The target is a thioesterase family protein from an unclassified Nostoc.

Target sequence: MEKFFDTSIELQIKTYDIDFAGVVSNIVYVRWLEDLRLAMLAKHYPLNDQLNQGLAPAIVQTRIDYKKALSLFDRIYGRIWVSDIQKIKVVINFEILHNQEVAAFAEQTGLFVELTRKRPVAIPDDLKAKYETWLTK

Starting binder sequence: MSNRFTTPYIPPYILQTEEIGIFTAEEVIDLIRENVDDEEMAEDLIELVRELAEQNGGDPLFEVGR

Modelled complex:
Amino acid sequence: MEKFFDTSIELQIKTYDIDFAGVVSNIVYVRWLEDLRLAMLAKHYPLNDQLNQGLAPAIVQTRIDYKKALSLFDRIYGRIWVSDIQKIKVVINFEILHNQEVAAFAEQTGLFVELTRKRPVAIPDDLKAKYETWLTK
Amino acid sequence: MSNRFTTPYIPPYILQTEEIGIFTAEEVIDLIRENVDDEEMAEDLIELVRELAEQNGGDPLFEVGR
């Protein structure tokens, strides 16, 4: 099923990601969400262009629902997409996949900050326009 | 069996405050009303805080930090 800004990358589990129980530590999943956001932005809404406009995204909520433990030799993929855009917020959804099964779901809520005064602003008009165009197809 | 991690974490500059700490949703809303002078943005932020609270069981603690 196609999603807005839908992006997938292979993720790598490193030896230092493994806790004493032999599974991926929960904090590693948070880093993977950042990696996925960077990949999505690079493909669909480049961060450098936002910074040139004096804007930066900020995350104000992270939710991770851990379904299955992951181990050092597991081959995993991350999937990220934008599920909602409102006046001041964007909602981002994530799946961490192993053998086509969901090992974790995640959701982040973000907004944009104007950098000169560090104030929240409404979602940029060009991002809203991209989302509205996508909804009509 | 699912395990959950959830944390409403708000940088103080989004609330236009220098306060840091752990706050209830009502306390965060009070900070917005005290510090955000753009009335339309204040209303939008209050609505966001209420939505985040509902998503987190109705009365979560919010971390406001740097």
């Amino acid at each position: 099923m196609e999603k807005f800004f839908d992006t997938s990358i292979e993720l790598q589990i490193k030896t230092y990601d493994i806790d004493f129980a032999g599974v991926v530590s929960n904090i590693v999943y948070v880093r993977w969400l950042e990696d996925l956001r960077l990949a999505m932005l690079a493909k669909h809404y480049p961060l450098n262009d936002q910074l040139n406009q004096g804007l930066a995204p900020a995350i104000v909520q992270t939710r991770i629902d851990y379904k299955k433990a992951l181990s050092l030799f597991d081959r995993i993929y991350g999937r990220i997409w934008v599920s909602d855009i409102q006046k001041i917020k964007v909602v981002i959804n994530f799946e961490i996949l192993h053998n086509q099964e969901v090992a974790a779901f995640a959701e982040q809520t973000g907004l944009f900050v104007e950098l000169t005064r560090k104030r929240p602003v409404a979602i940029p008009d060009d991002l809203k326009a991209k989302y509205e165009t996508w909804l009509t197809k | 069996m699912s395990n959950r991690f959830t944390t409403p974490y708000i940088p103080p500059y989004i609330l236009q405050t220098e306060e840091i700490g752990i706050f209830t949703a009502e306390e965060v809303i009070d900070l917005i009303r005290e510090n955000v002078d753009d009335e339309e943005m204040a209303e939008d932020l209050i609505e966001l805080v209420r939505e985040l609270a509902e998503q987190n069981g109705g009365d979560p603690l919010f971390e406001v930090g740097r």

All structures and outcomes here are computed by structure prediction, and none is measured in an assay.

The first trial is p.Gln16Ser/p.Leu45Arg/p.Leu52Met. Binder Gln16 hydrogen-bonds to the target's Lys118 backbone and lies against its Arg119, while helix residues Leu45 and Leu52 meet target Ile88 and Gln61/Thr109, respectively. The variant is predicted to bind far worse. It has no reliable placement on the target. Arginine may bring unwelcome charge to a hydrophobic contact, and serine may be too short to replace Gln16, but these effects cannot be separated.

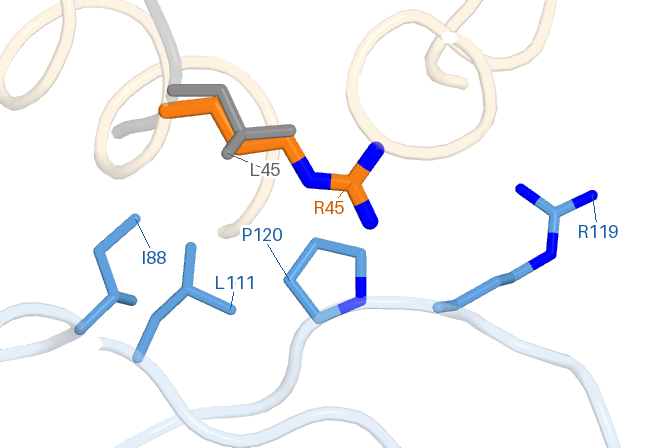
The p.Leu45Arg site near target Ile88, Leu111, Arg119 and Pro120, with the old side chain gray, the new one orange and target residues blue. Dashes in these pictures mark polar contacts in a single prediction; a bond that most other predictions lack is treated as absent in the text.

Next comes p.Met1Phe/p.Thr6Ile/p.Asp37Glu. Binder Met1 has no lasting contact, Thr6 in the first strand rests against target Arg63, and Asp37 grazes target Arg119. Predicted binding is about the same, and the starting design remains the parent sequence. Each replacement behaves like its predecessor, which suggests some tolerance at these positions.

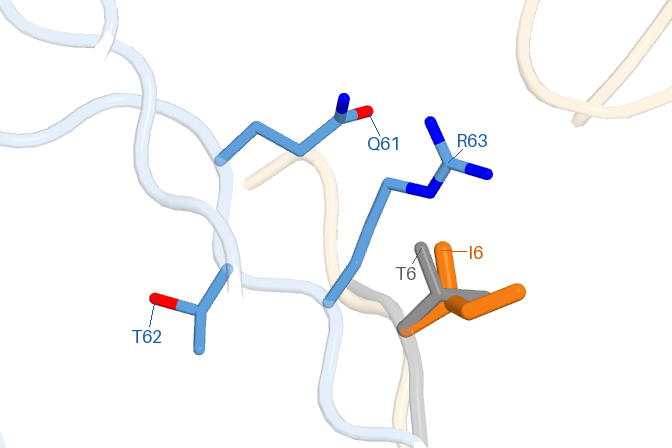
The p.Thr6Ile mutation beside target Gln61, Thr62 and Arg63.

The mutation p.Glu51Lys reverses the charge of a binder helix residue that forms a salt bridge with target Lys89. A weaker binder is expected. Lys51 finds no stable partner, and binder Asn3 also loses its packing against target Tyr66. The likely cause is that an attractive charge pair has become a repulsive one.

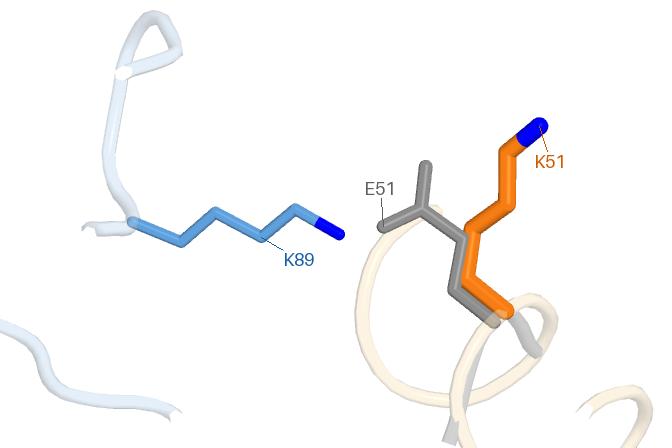
The p.Glu51Lys mutation with target Lys89.

In p.Asn3Ile, the original binder residue lies against target Tyr66 and shares a backbone hydrogen bond with it. The prediction for binding hardly moves. Isoleucine keeps both interactions, probably because main-chain bonding depends little on the side chain.

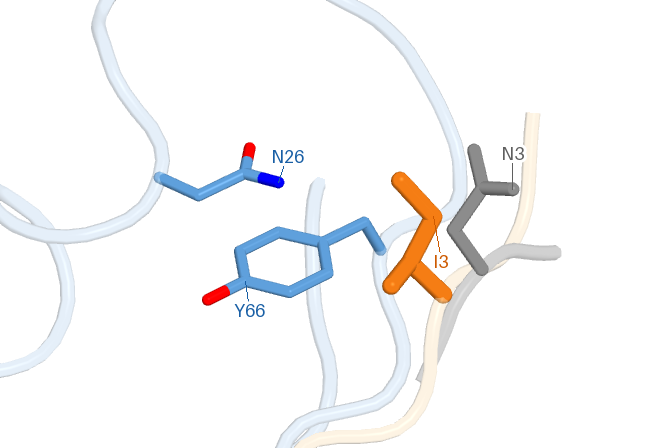
Binder p.Asn3Ile near target Asn26 and Tyr66.

With p.Ser2Glu, the trial replaces a binder loop residue that hydrogen-bonds to target Asp65. This variant is expected to bind about as well as the parent sequence. Glu2 only brushes target Asp65 and Tyr66, so the lost bond seems to contribute little.

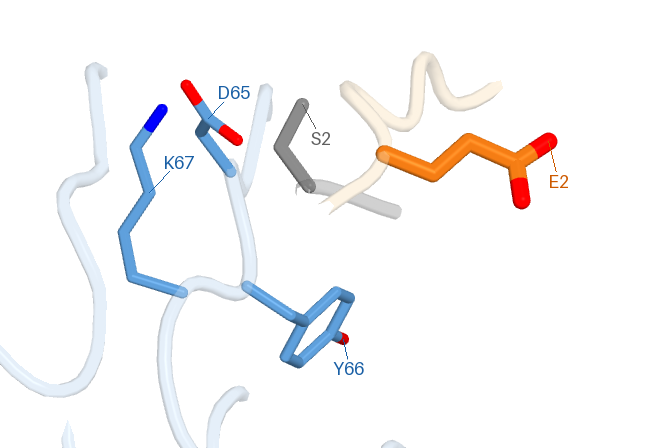
The p.Ser2Glu site beside target Asp65, Tyr66 and Lys67.

The trial p.Glu34Lys/p.Glu63Tyr changes binder residues in the first helix and third strand, neither in sustained contact with the target. It is predicted to bind better and becomes the parent sequence. The new residues also stay off the target, so contacts do not explain the gain. Removing negative charge might affect the binder's own fold or overall electrostatics.

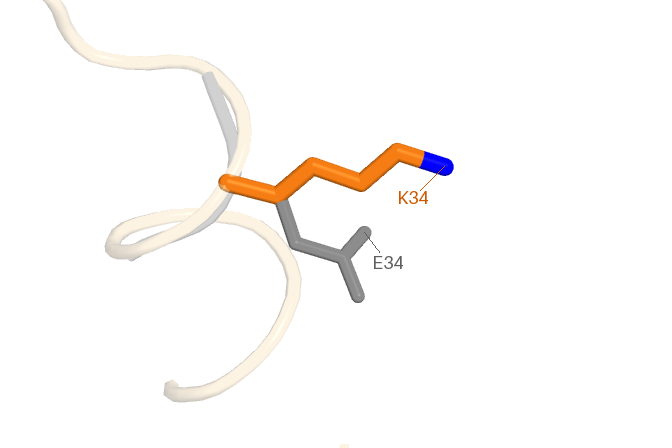
Binder p.Glu34Lys, with no target residue close enough to draw.

Another charge is removed by p.Asp59Asn, in a binder loop clear of the interface. Expected binding is essentially unchanged, and the mutation is not kept. Asn59 makes no contact either. Elsewhere, binder Gln55 gains a hydrogen bond to target Gln61 and binder Phe5 loses touch with target Thr62, with no evident net effect.

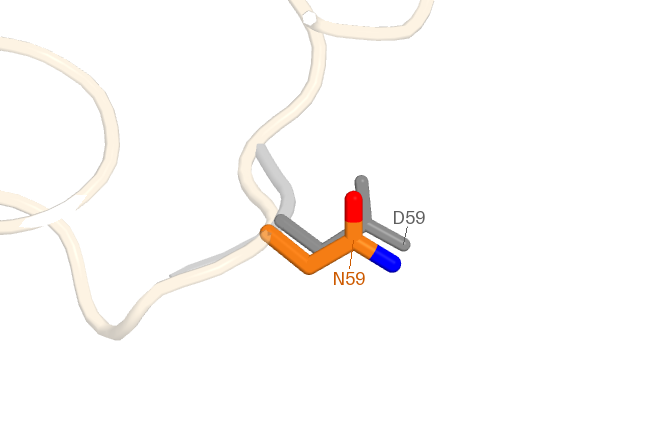
The p.Asp59Asn site, too far from the target for any of its residues to appear.

Two hydrophobic binder residues change in p.Phe5Asp/p.Met41Ile. Phe5 nestles against target Thr62, Ile64 and Tyr66 and bonds to the Ile64 backbone, while Met41 covers target Ile88, Pro120 and Val121. The pair is predicted to bind worse. Ile41 retains methionine's partners. Asp5 keeps the backbone bond and both touches and hydrogen-bonds to Tyr66, but gives up packing with Thr62 and Ile64. Binder Glu40 also loses its salt bridge to target Lys87, although binder Gln16 and Gln55 gain hydrogen bonds. Loss of the ring is a plausible cause, though it is not isolated.

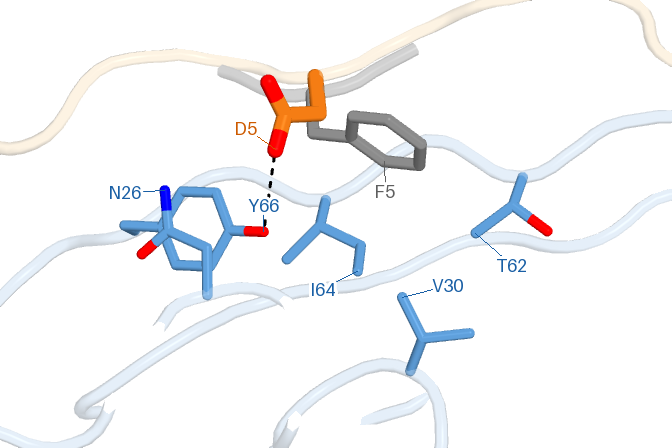
The p.Phe5Asp mutation among target Asn26, Val30, Thr62, Ile64 and Tyr66.

The same binder positions, facing target Ile64 and Ile88 respectively, are mutated in p.Phe5Trp/p.Met41Pro. A far weaker binder is expected, and the model cannot settle on a bound arrangement. Proline may disrupt the helix, and tryptophan may overfill the site.

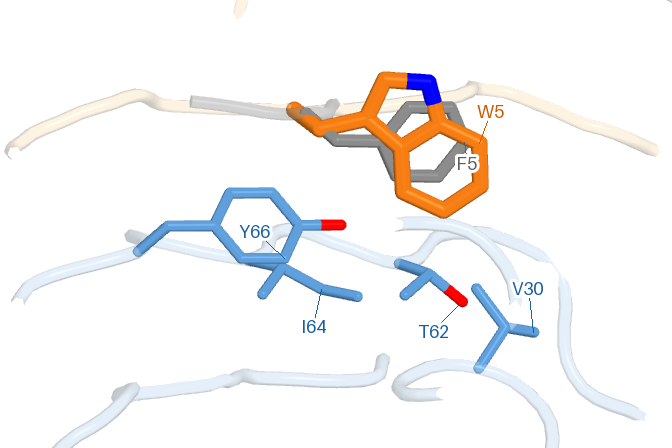
Binder p.Phe5Trp with target Val30, Thr62, Ile64 and Tyr66.

In p.Thr6Tyr/p.Ile14Phe/p.Glu51His, the outgoing binder residues contact target Arg63, Leu111 and Lys89, in that order. The result is predicted to bind much worse. No trustworthy complex emerges. Histidine would probably forfeit the salt bridge, as lysine does, and the new rings at positions 6 and 14 may crowd the interface.

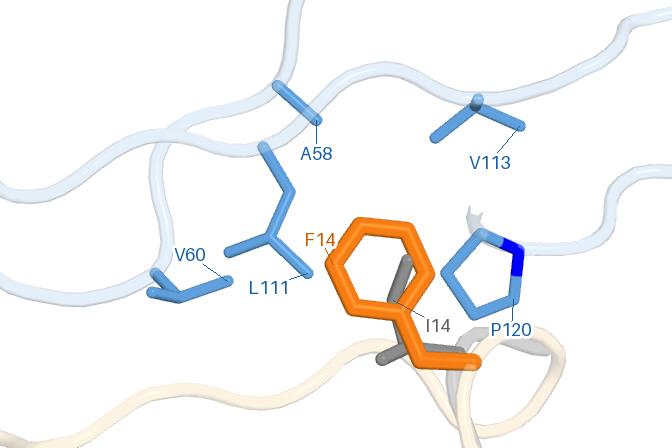
The p.Ile14Phe site near target Ala58, Val60, Leu111, Val113 and Pro120.

The trial p.Phe5Thr/p.Tyr13Phe/p.Met41Phe revisits binder Phe5 and Met41, with their contacts around target Ile64 and Ile88, and adds Tyr13, which leans on target Val113 and Lys118. It is expected to be a far weaker binder. Its position on the target is uncertain, so explanations are tentative: threonine offers less nonpolar surface, and a rigid ring may fit poorly where flexible methionine sits.

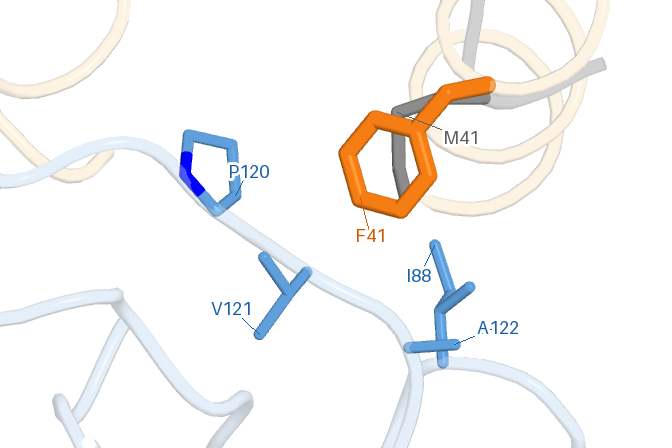
Binder p.Met41Phe beside target Ile88, Pro120, Val121 and Ala122.

Next, p.Phe5Tyr/p.Asp44Leu alters the binder ring beside target Ile64 and a helix aspartate that touches target Lys87 and Ile88, forming a salt bridge with the lysine. Predicted binding stays level, and the parent sequence stands. Tyr5 preserves the ring's contacts, and Leu44 meets both target residues without the salt bridge. Binder Leu45 shifts from target Ile88 to Pro120. Nonpolar contact may make up for the lost charge pair.

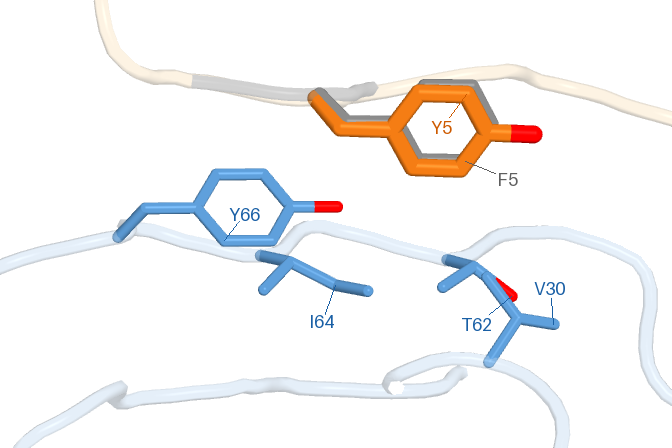
The p.Phe5Tyr mutation among target Val30, Thr62, Ile64 and Tyr66.

The mutation p.Pro8Leu falls in the binder's first strand, where proline only skims target Val60 and Gln61. This design is predicted to bind far better and is carried forward. Leu8 sits against target Gln61. Binder Arg4 replaces Thr6 against target Arg63, binder Ile14 reaches target Val113, and binder Gln55 gains a hydrogen bond involving backbone with Arg63. Proline lacks a backbone NH and suits strands poorly, so leucine probably improves the strand's geometry as well as its packing.

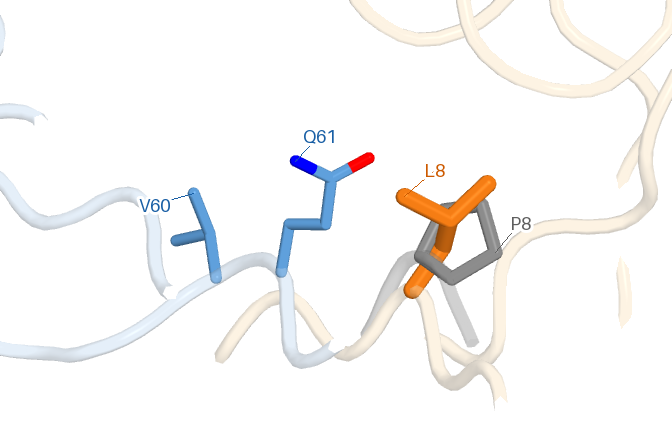
Binder p.Pro8Leu next to target Val60 and Gln61.

In p.Met1Gln/p.Thr7Gln/p.Pro12Ala, only binder Thr7 has a persistent contact, a backbone hydrogen bond with target Thr62. A stronger binder is expected, and it becomes the parent sequence. Gln7 keeps that bond, while Gln1 and Ala12 stay off the target. Binder Thr6 regains target Arg63 from Arg4, and binder Ile14 and Glu40 lose packing with target Leu111 and Lys87, respectively. These shifts do not clearly explain the gain, and no single mutation can be credited.

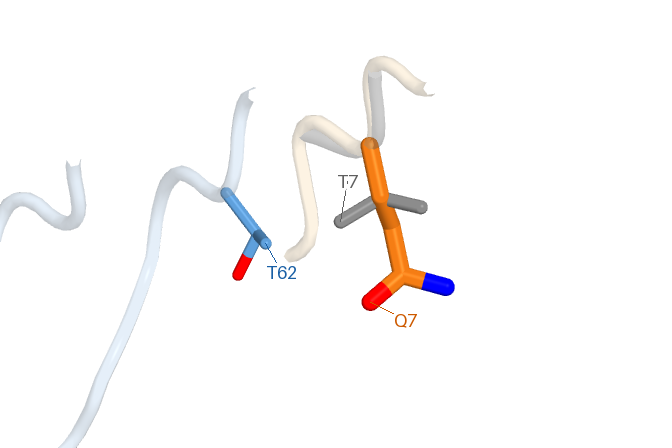
The p.Thr7Gln mutation opposite target Thr62.

With p.Ile20Glu, a charge enters a binder loop that does not engage the target. The variant is expected to bind much as before and is not adopted. Glu20 also stays out of contact, which probably accounts for the tolerance.

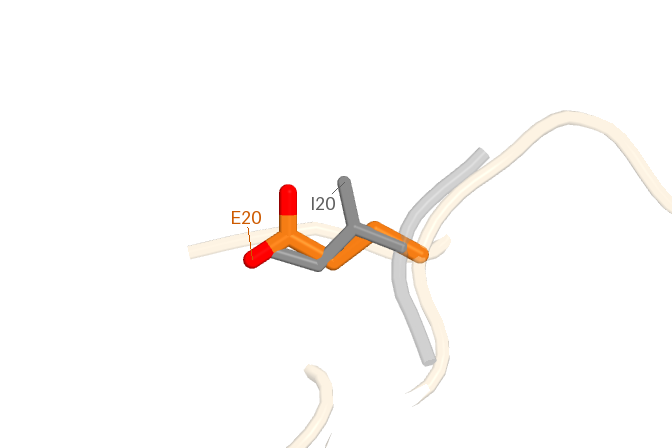
Binder p.Ile20Glu, with no target residue near enough to show.

The trial p.Phe5Val/p.Pro11Leu/p.Ile14Ala replaces binder Phe5, now against target Val30, Thr62, Ile64 and Tyr66; Pro11, which grazes target Val60; and Ile14, against target Val113 and Pro120. It is predicted to bind far worse. Val5 retains only Tyr66 and the backbone bond to Ile64, and Ala14 merely brushes Leu111 and Pro120. Binder Asp37 also loses a salt bridge to target Arg119. Leu11 reaches target Ala58, but this and a few other new contacts apparently cannot offset shrinking two hydrophobic side chains.

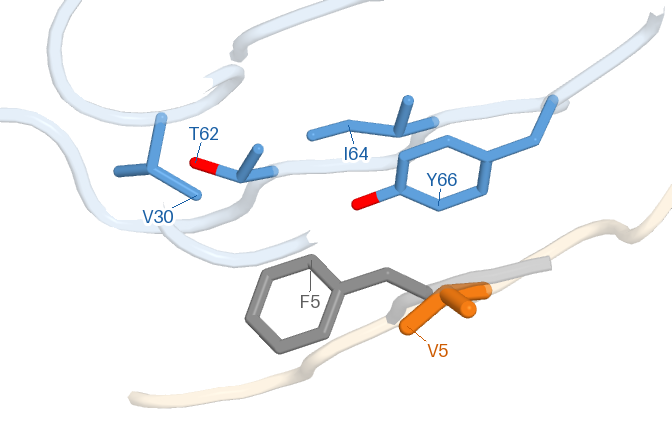
The p.Phe5Val site with target Val30, Thr62, Ile64 and Tyr66.

The best design carries p.Met1Gln/p.Thr7Gln/p.Pro8Leu/p.Pro12Ala/p.Glu34Lys/p.Glu63Tyr. Its interface is modelled with confidence, and it is predicted to bind far better than the start.

Final binder sequence: QSNRFTQLYIPAYILQTEEIGIFTAEEVIDLIRKNVDDEEMAEDLIELVRELAEQNGGDPLFYVGR

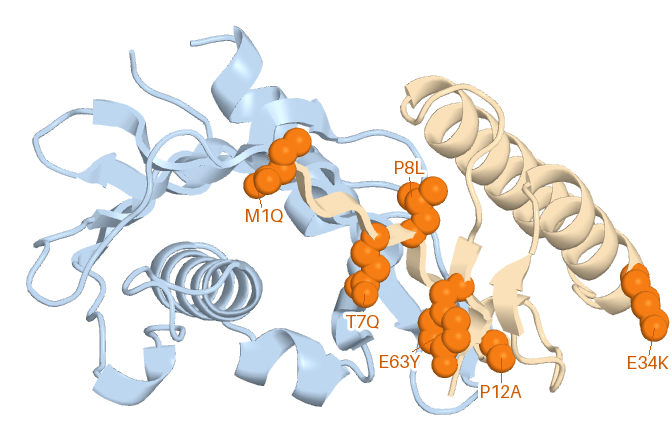
The final complex, with the target pale blue, the binder pale orange and side chains that differ from the start as orange spheres.

The predictions favor a binder that pairs with the target's Val60–Tyr66 strand through backbone bonds from positions 3, 5, 7 and 9. Leucine in place of proline at binder position 8 is the clearest single gain. Position 5 appears to need a phenylalanine or tyrosine ring against target Thr62, Ile64 and Tyr66; smaller residues and tryptophan occur only in poorer variants, always alongside other mutations.

The favored design also covers target Val113, Pro120 and Ile88 with binder Tyr13, Ile14, Met41 and Leu48, and places binder Leu52, Gln55 and Asn56 by target Gln61. Acidic binder residues at 37, 40, 44 and 51 meet target Arg119, Lys87 and Lys89, with Glu51 the best supported and Asp44 apparently replaceable. Lysine at 51 is disfavored, and combined mutations argue for caution with proline or phenylalanine at 41, arginine at 45 and large size changes at 14. Binder positions 2, 3, 20 and 59 tolerate the substitutions tried, with little change in predicted binding.